# Side-chain replacements in a minibinder against an Ideonella Hpt domain-containing protein

The target is an Hpt domain-containing protein from Ideonella.

Target sequence: MLDLSTVSSPVSDAQTDDSVLDPASLNQLRSLDPTGGDMFLRKVLETYIRSLDKQVDAANVAFGAGRHDDLSRAAHSLKSASASVGALKFSRLCERIEHAIRRQELGGIPSDMAEFAREAATVRAAASRLLGPASA

Starting binder sequence: PSKKEEFLKLFPEFLTTEDKEEKKKLYEELKELWEEVKDEFPDSSAAHAAFFMLNEFEEELNQ

The predicted pose of the binder on its target:
Amino acid sequence: MLDLSTVSSPVSDAQTDDSVLDPASLNQLRSLDPTGGDMFLRKVLETYIRSLDKQVDAANVAFGAGRHDDLSRAAHSLKSASASVGALKFSRLCERIEHAIRRQELGGIPSDMAEFAREAATVRAAASRLLGPASA
Amino acid sequence: PSKKEEFLKLFPEFLTTEDKEEKKKLYEELKELWEEVKDEFPDSSAAHAAFFMLNEFEEELNQ
Repeated sequence: MLDLSTVSSPVSDAQTDDSVLDPASLNQLRSLDPTGGDMFLRKVLETYIRSLDKQVDAANVAFGAGRHDDLSRAAHSLKSASASVGALKFSRLCERIEHAIRRQELGGIPSDMAEFAREAATVRAAASRLLGPASA
Repeated sequence: PSKKEEFLKLFPEFLTTEDKEEKKKLYEELKELWEEVKDEFPDSSAAHAAFFMLNEFEEELNQ
């Protein structure tokens, strides 16, 4: 049995909400709220999580089926949506996938989709944590 | 007041309006303003959020 309990984590490898969702981007969203509260930010995050779940599922289905046009469309939507909440790394990854398909450079897509799955989960967790418990 | 300032004034009203007819009216006004001012917004989170939220509402209208 392998013991995995003892790995020291250096600070340079920390994955925090700050590194996943750009704080400057989130502050821009807060500045648009006319009340000075978080209502606008919360509406954007709630909409983003719903869109993220839908489009990530669509991307995974499209990738598994070899439907590159559908994958490109999902990536295009996620690129814009992710930029809106400051998920800039994920947005650039989605842009890379979209461009690779448009250029018919498909050899890197399986590797990109593995990275896509990891980063989508990371972004979803960060957005959920920032939004907090159910808002209803 | 510039068209960019007008856009930024109306957008929060669009987000908070519950009446579908009024919300659609604000959406149409904001869409027209966006086409006139989009080059004045830097590639910023606020601009991306505005575009994203308008597109999500447009999809709701086509449902």

Every structure and binding effect described here is predicted by computation rather than measured.

## Trial 1: Pro12→Tyr and His48→Asp

Binder Pro12, in helix 1, rests on Pro34 in a target loop, while His48, in helix 3, lies against target Ala83 and Ser84. With tyrosine and aspartate in their places, computed binding is essentially unchanged, and neither is kept. Tyr12 extends its contacts to target Asp33 and Met39, whereas Asp48 retains only Ser84. A gain at one site may offset a loss at the other.

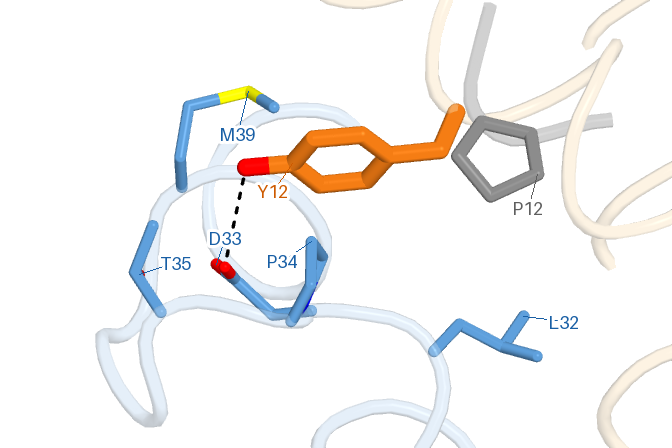
Pro12→Tyr beside target Asp33, Pro34 and Met39, with the old side chain gray, the new one orange and target residues blue. In every panel, a dashed line is a polar contact in that particular model; only those that persist from model to model count as bonds in the text.

## Trial 2: Thr16→Ser, Phe52→Thr and Glu59→Leu

Binder Thr16 grazes target Met39, and Glu59 has no stable partner. Phe52, in helix 3, spreads across target Thr47, Tyr48, Ser51, Ala81 and Ser84. The modelled interface deteriorates after the three replacements, which are discarded. No reliable pose emerges. Exchanging a broad aromatic ring for a short polar group is a plausible cause, though it is not tested alone.

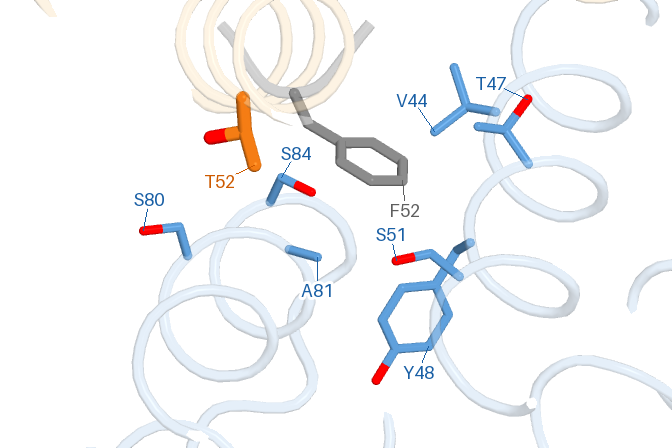
Phe52→Thr with target Thr47, Tyr48, Ser51, Ala81 and Ser84.

## Trial 3: Leu8→Val and Glu60→Asp

Both replacements shorten a binder side chain: Leu8, in helix 1, brushes target Leu32, and Glu60, in helix 3, makes no lasting contact. Computed binding holds level, so the starting design stays. Val8 still brushes Leu32, Asp60 remains unengaged, and binder Thr16 settles against target Met39. Conservative changes at such marginal positions probably have little to disturb.

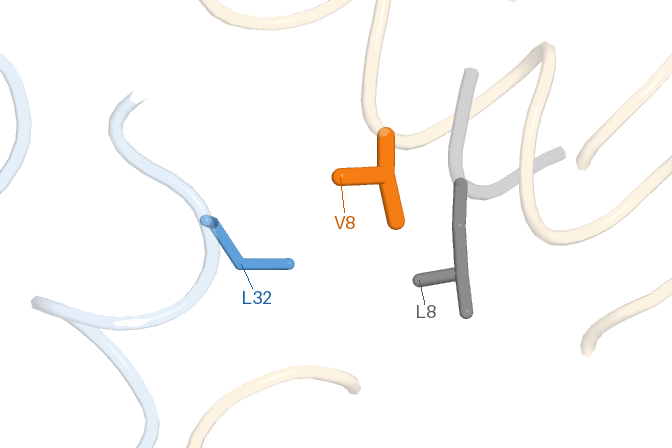
Leu8→Val beside target Leu32.

## Trial 4: Met53→Arg, Glu59→Lys and Glu60→Leu

Of these helix 3 residues, only binder Met53 touches the target consistently, at Val44 and Thr47. Computed binding goes down with the three replacements, and they are dropped. The variant cannot be placed with confidence. Arginine may be ill suited to the nonpolar surface of target Val44, but removing two acidic residues and adding two basic ones could also matter.

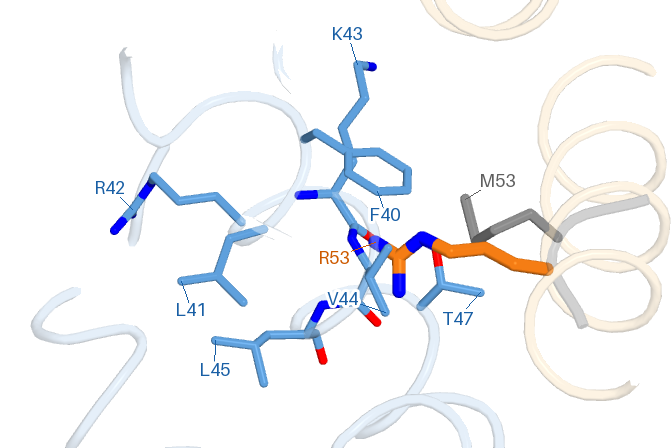
Met53→Arg near target Lys43, Val44 and Thr47, with the variant superposed on the earlier design's pose.

## Trial 5: Ala49→Leu and Phe52→Leu

Binder Ala49 makes glancing contact with target Leu29, Phe40 and Ser84, one helical turn from Phe52 and its patch around target Tyr48. When both become leucine, the modelled interface deteriorates, and the pair is not retained. The pose is uncertain, so contacts offer no explanation. Enlarging one side chain while shrinking its neighbour may upset the seating of helix 3 in this design.

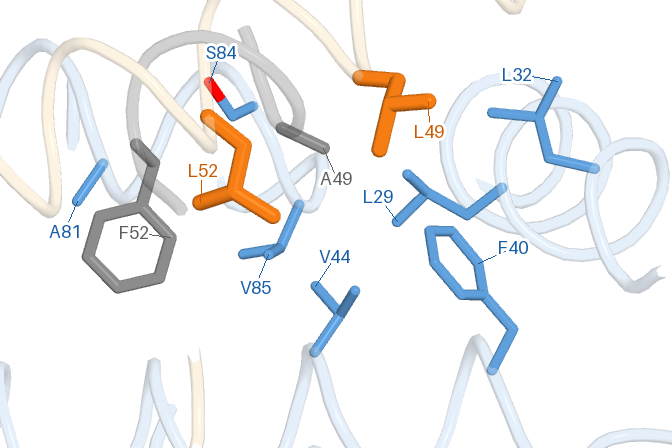
Ala49→Leu and Phe52→Leu among target Leu29, Phe40, Val44, Ala81 and Ser84.

## Trial 6: Ser45→Lys

Binder Ser45, in helix 3, hydrogen-bonds to the backbone of target Ser25 and Ser84 and lies against Ser25 and Gln28; its own backbone bonds to Gln28. Lysine here makes computed binding go down and is rejected. No dependable pose is found. A small hydroxyl group can approach the target backbone closely, and a long charged side chain probably cannot fit the same space.

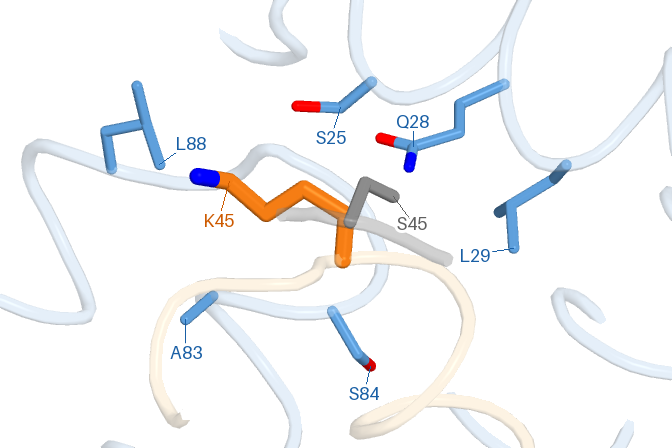
Ser45→Lys near target Ser25, Gln28 and Ser84.

## Trial 7: Phe52→Glu and Glu56→Trp

Binder Phe52 covers the patch around target Tyr48 and Ala81, and Glu56, a turn further along, touches target Thr47. The modelled interface deteriorates with this pair, leaving the starting design in place. The binding arrangement is unresolved. Burying a carboxylate on an uncharged patch is likely to be costly, although the bulk of tryptophan may contribute too.

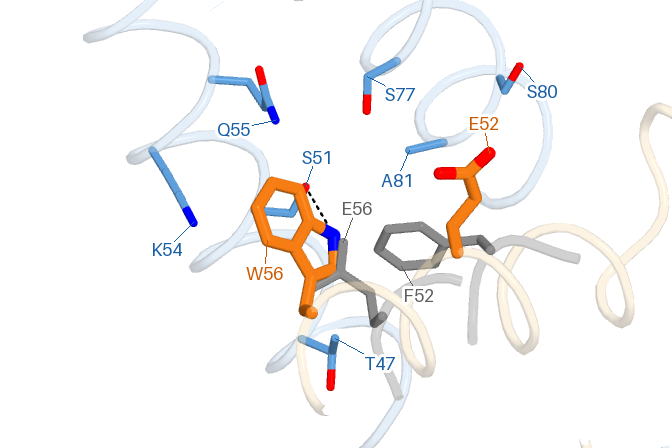
Phe52→Glu and Glu56→Trp with target Thr47, Ser51, Lys54 and Ala81.

## Trial 8: Pro12→Gln

Glutamine replaces binder Pro12, whose partner is target Pro34. Computed binding scarcely moves, and the replacement is not adopted. Gln12 rests on the same proline, and binder Leu8 sits more firmly on target Leu32. The contact with the target loop apparently does not depend on a proline ring in the binder.

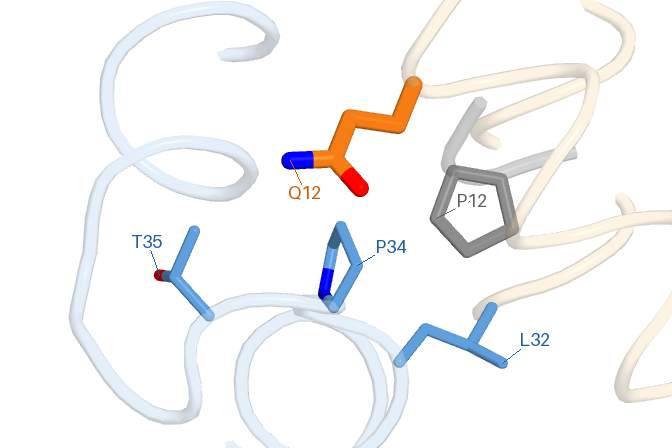
Pro12→Gln beside target Leu32, Pro34 and Thr35.

## Trial 9: Pro12→Tyr, Thr16→Met and Phe52→Leu

In helix 1, binder Pro12 meets target Pro34 and Thr16 skims Met39; in helix 3, Phe52 spans the patch around target Tyr48. The modelled interface improves, and this variant becomes the best design so far.

Tyr12 hydrogen-bonds to target Asp33 and lies against Pro34 and Phe40, while Met16 packs against Met39. Leu52 keeps only target Thr47 and Tyr48, but binder His48 gains a hydrogen bond to target Ser80, and Ala49 reaches target Val44. Longer side chains on helix 1 plausibly cover more of the target's nonpolar surface. No replacement can be credited alone, since Tyr12 and Leu52 have each appeared in other combinations without benefit.

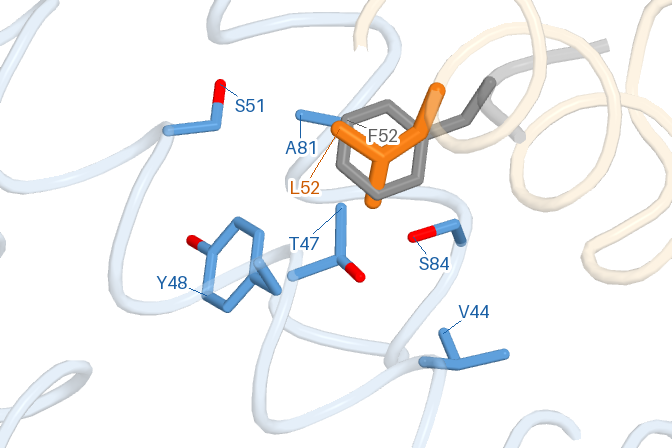
Phe52→Leu with target Thr47, Tyr48, Ser51, Ala81 and Ser84.

## Trial 10: Leu15→Val and Ala49→Leu

In the best design so far, binder Leu15, in helix 1, rests on target Phe40, and Ala49 on target Val44. Computed binding goes up sharply, and both replacements are carried forward.

Val15 contacts target Phe40 and Lys43, Leu49 fits among Leu29, Phe40 and Val44, and binder Met16 also reaches Phe40. A few contacts disappear, including the backbone hydrogen bond from binder Ala46 to target Gln28. The two helices may now share the surface around Phe40 more effectively, though the replacements are not separated. Leu49 and Leu52 fared poorly together in trial 5, so their effect seems to depend on the accompanying helix 1 residues.

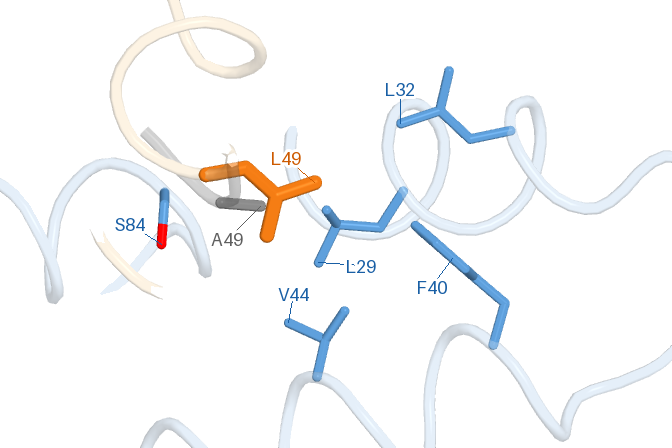
Ala49→Leu among target Leu29, Phe40 and Val44.

## Trial 11: Ala47→Glu, Met53→Leu and Glu59→Asp

Along helix 3, binder Ala47 has no regular partner, Met53 lies on target Val44 and Thr47, and Glu59 now forms a salt bridge with target Lys54. The modelled interface deteriorates severely, and all three are abandoned. Glu47 finds no partner, Leu53 loses Val44, and Asp59 only grazes Lys54. Binder His48 also loses its hydrogen bond to target Ser80. Insufficient reach at positions 53 and 59 is a likely explanation.

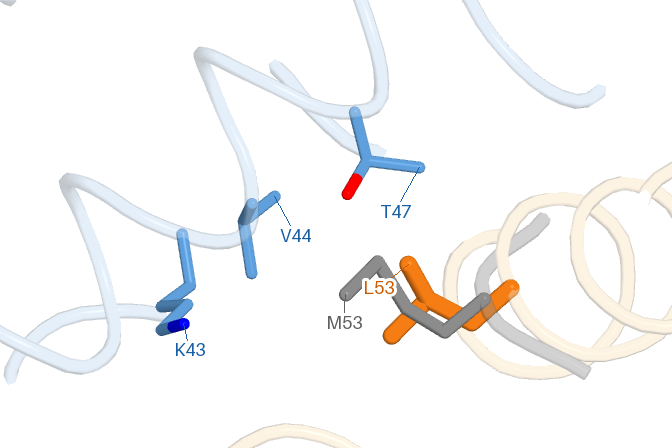
Met53→Leu beside target Lys43, Val44 and Thr47.

## Trial 12: Leu49→Arg and Glu56→Ala

Binder Leu49 sits among target Leu29, Phe40 and Val44. Glu56 touches target Thr47, hydrogen-bonds to Ser51 and pairs with the charge of Lys54. Computed binding goes down steeply, so neither replacement survives.

The binder shifts position. Arg49 hydrogen-bonds to target Ser25 and Gln28, Ala56 rests on Ala81, and binder His48 leaves target Ser80. Arginine probably avoids the nonpolar site in favor of polar partners, while alanine cannot make either of the glutamate's polar bonds. Their separate costs are unknown.

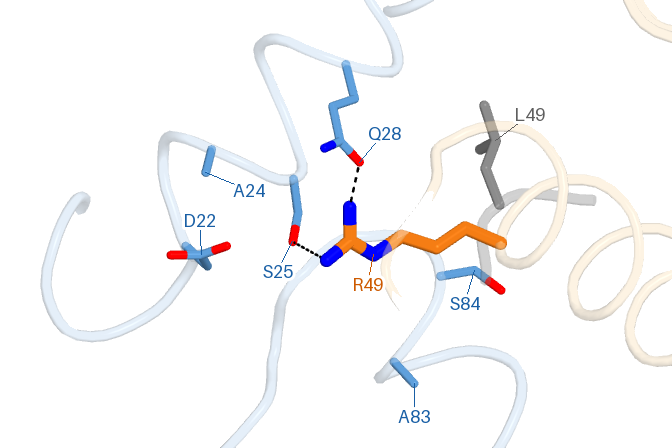
Leu49→Arg near target Ser25 and Gln28, with the earlier binder superposed on the new pose.

## Trial 13: Met53→Glu

Binder Met53, lying across target Val44 and Thr47, is replaced alone by glutamate. The modelled interface deteriorates greatly, and methionine stays. Glu53 touches and hydrogen-bonds to Thr47 but gives up Val44. The new bond probably cannot repay the lost nonpolar contact and the cost of drawing a charge out of water.

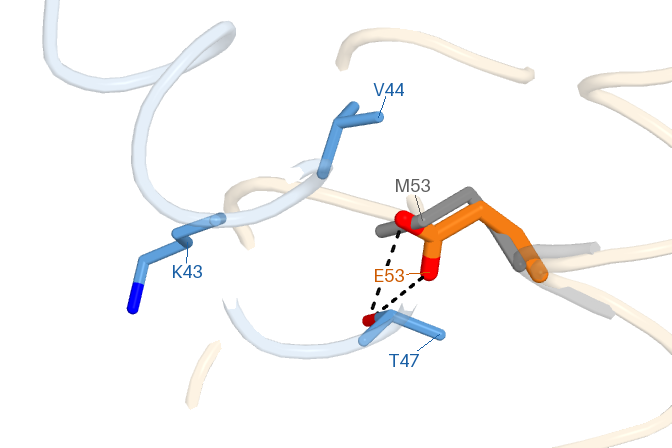
Met53→Glu beside target Lys43, Val44 and Thr47.

## Trial 14: Leu52→Val

Valine shortens binder Leu52, which rests on target Thr47 and Tyr48. A large drop in computed binding follows, and leucine is retained. Val52 touches target Ser80 and Ala81 instead. Binder Leu49, Met53 and Glu56 also lose target Leu29, Val44 and Thr47, respectively. A short side chain branched near the backbone appears to seat helix 3 poorly, which would also fit the result with threonine in trial 2.

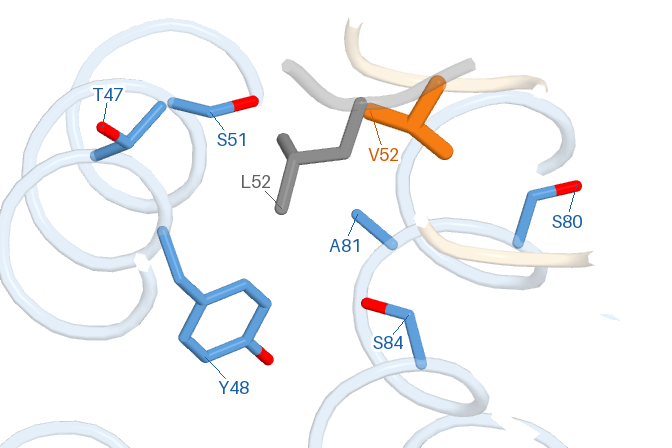
Leu52→Val with target Thr47, Tyr48, Ser80 and Ala81.

## Trial 15: Glu18→Asp and Met53→Leu

Binder Glu18, in the loop after helix 1, forms a salt bridge with target Lys43, while Met53 contacts target Val44 and Thr47. Computed binding goes down, and the pair is set aside. Asp18 preserves the bridge, but Leu53 again misses Val44. Binder Phe11 loses target Phe40, and His48 loses its bond to target Ser80. The resemblance to trial 11 suggests that methionine's length matters, although leucine is not tested alone here.

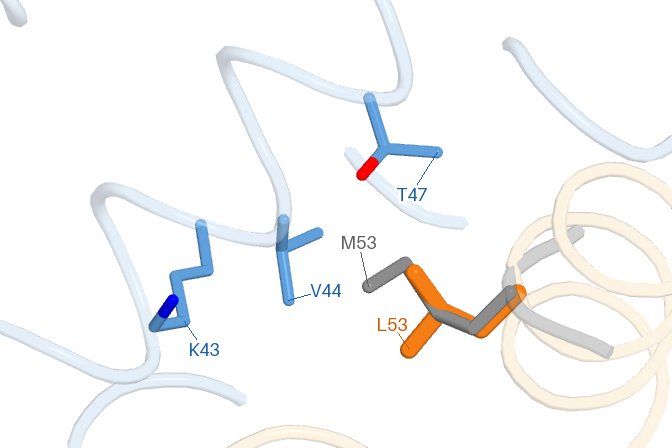
Met53→Leu near target Lys43, Val44 and Thr47.

## Trial 16: Leu49→Ser

Small, polar serine replaces binder Leu49, which contacts target Leu29, Phe40 and Val44. The modelled interface improves, making this the best design so far.

Ser49 only brushes target Leu29, Val44 and Ser84. Binder Ser45 exchanges a hydrogen bond to target Gln28 for one to the Ser25 backbone, Leu8 settles on target Leu32, and Met16 reaches target Lys43. The contacts at position 49 do not explain the gain, but less bulk may let the surrounding residues fit better. Leucine's own contacts are evidently dispensable, so Val15 may have contributed substantially in trial 10.

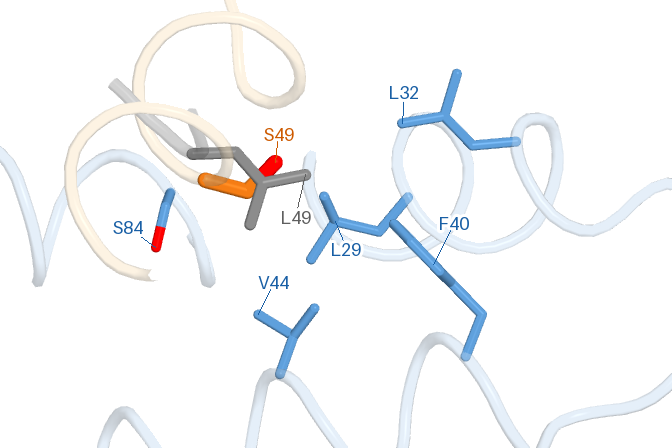
Leu49→Ser among target Leu29, Phe40, Val44 and Ser84.

## Trial 17: Phe11→Ile

Binder Phe11, in helix 1, lies against target Phe40. With isoleucine, computed binding goes down markedly, and the replacement is rejected. No trustworthy pose remains. Since isoleucine is also nonpolar, the size and flat shape of the ring probably matter, either for meeting Phe40 or for supporting the binder's fold.

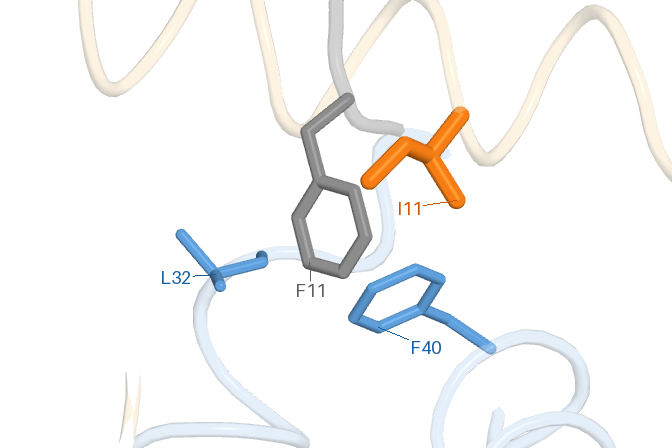
Phe11→Ile beside target Leu32 and Phe40.

## Trial 18: Leu8→Phe

An aromatic ring replaces binder Leu8, which rests on target Leu32. The modelled interface is about as good as before, and leucine stays. Phe8 keeps the same partner. Binder Ser45 gains a hydrogen bond to target Gln28 but loses packing with Gln28 and Leu29. Together with valine in trial 3, this suggests that position 8 accepts nonpolar side chains of varied size.

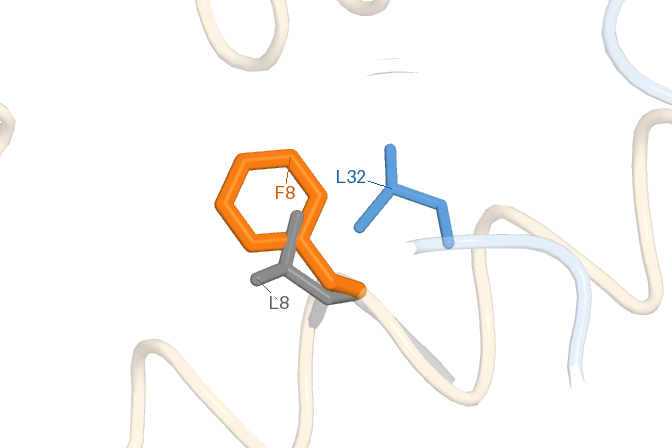
Leu8→Phe beside target Leu32.

## The final design and what the predictions favor

The best design overall comes from trial 16 and carries Pro12→Tyr, Leu15→Val, Thr16→Met, Ala49→Ser and Phe52→Leu. Its modelled interface is confidently placed, and its computed binding is far above that of the starting design.

Final binder sequence: PSKKEEFLKLFYEFVMTEDKEEKKKLYEELKELWEEVKDEFPDSSAAHSAFLMLNEFEEELNQ

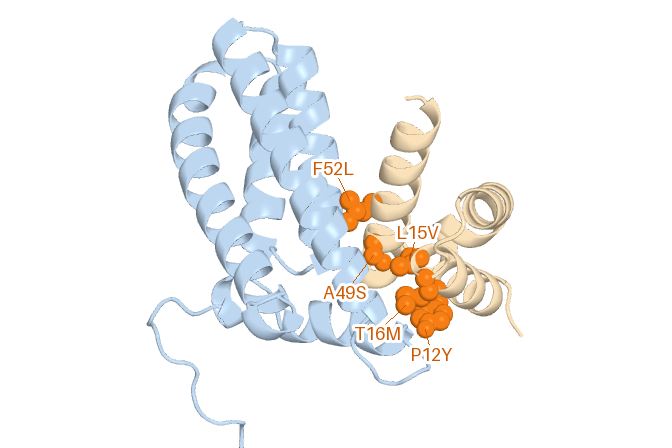
The final complex, with the target pale blue, the binder pale orange and side chains that differ from the start shown as orange spheres.

The predictions favor a nonpolar centre with polar bonds around it. On helix 1, binder Phe11, Tyr12, Val15 and Met16 surround target Phe40, with the aromatic ring at position 11 individually supported. On helix 3, they favor leucine at 52, reaching target Thr47 and Tyr48, and a long, uncharged methionine at 53, reaching Val44. Small serines suit positions 45 and 49, the former bonding to the target backbone.

Around this centre, the favored design pairs binder His48 with target Ser80, Glu18 with target Lys43, and Glu56 and Glu59 with target Lys54, although none of these is tested alone. Position 8 appears permissive. The predictions disfavor lysine at 45, isoleucine at 11, valine at 52 and glutamate at 53. Less certainly, because other replacements accompany them, they also argue against charges at 49 and 52, leucine or arginine at 53, and shortening the glutamates that reach target Lys54.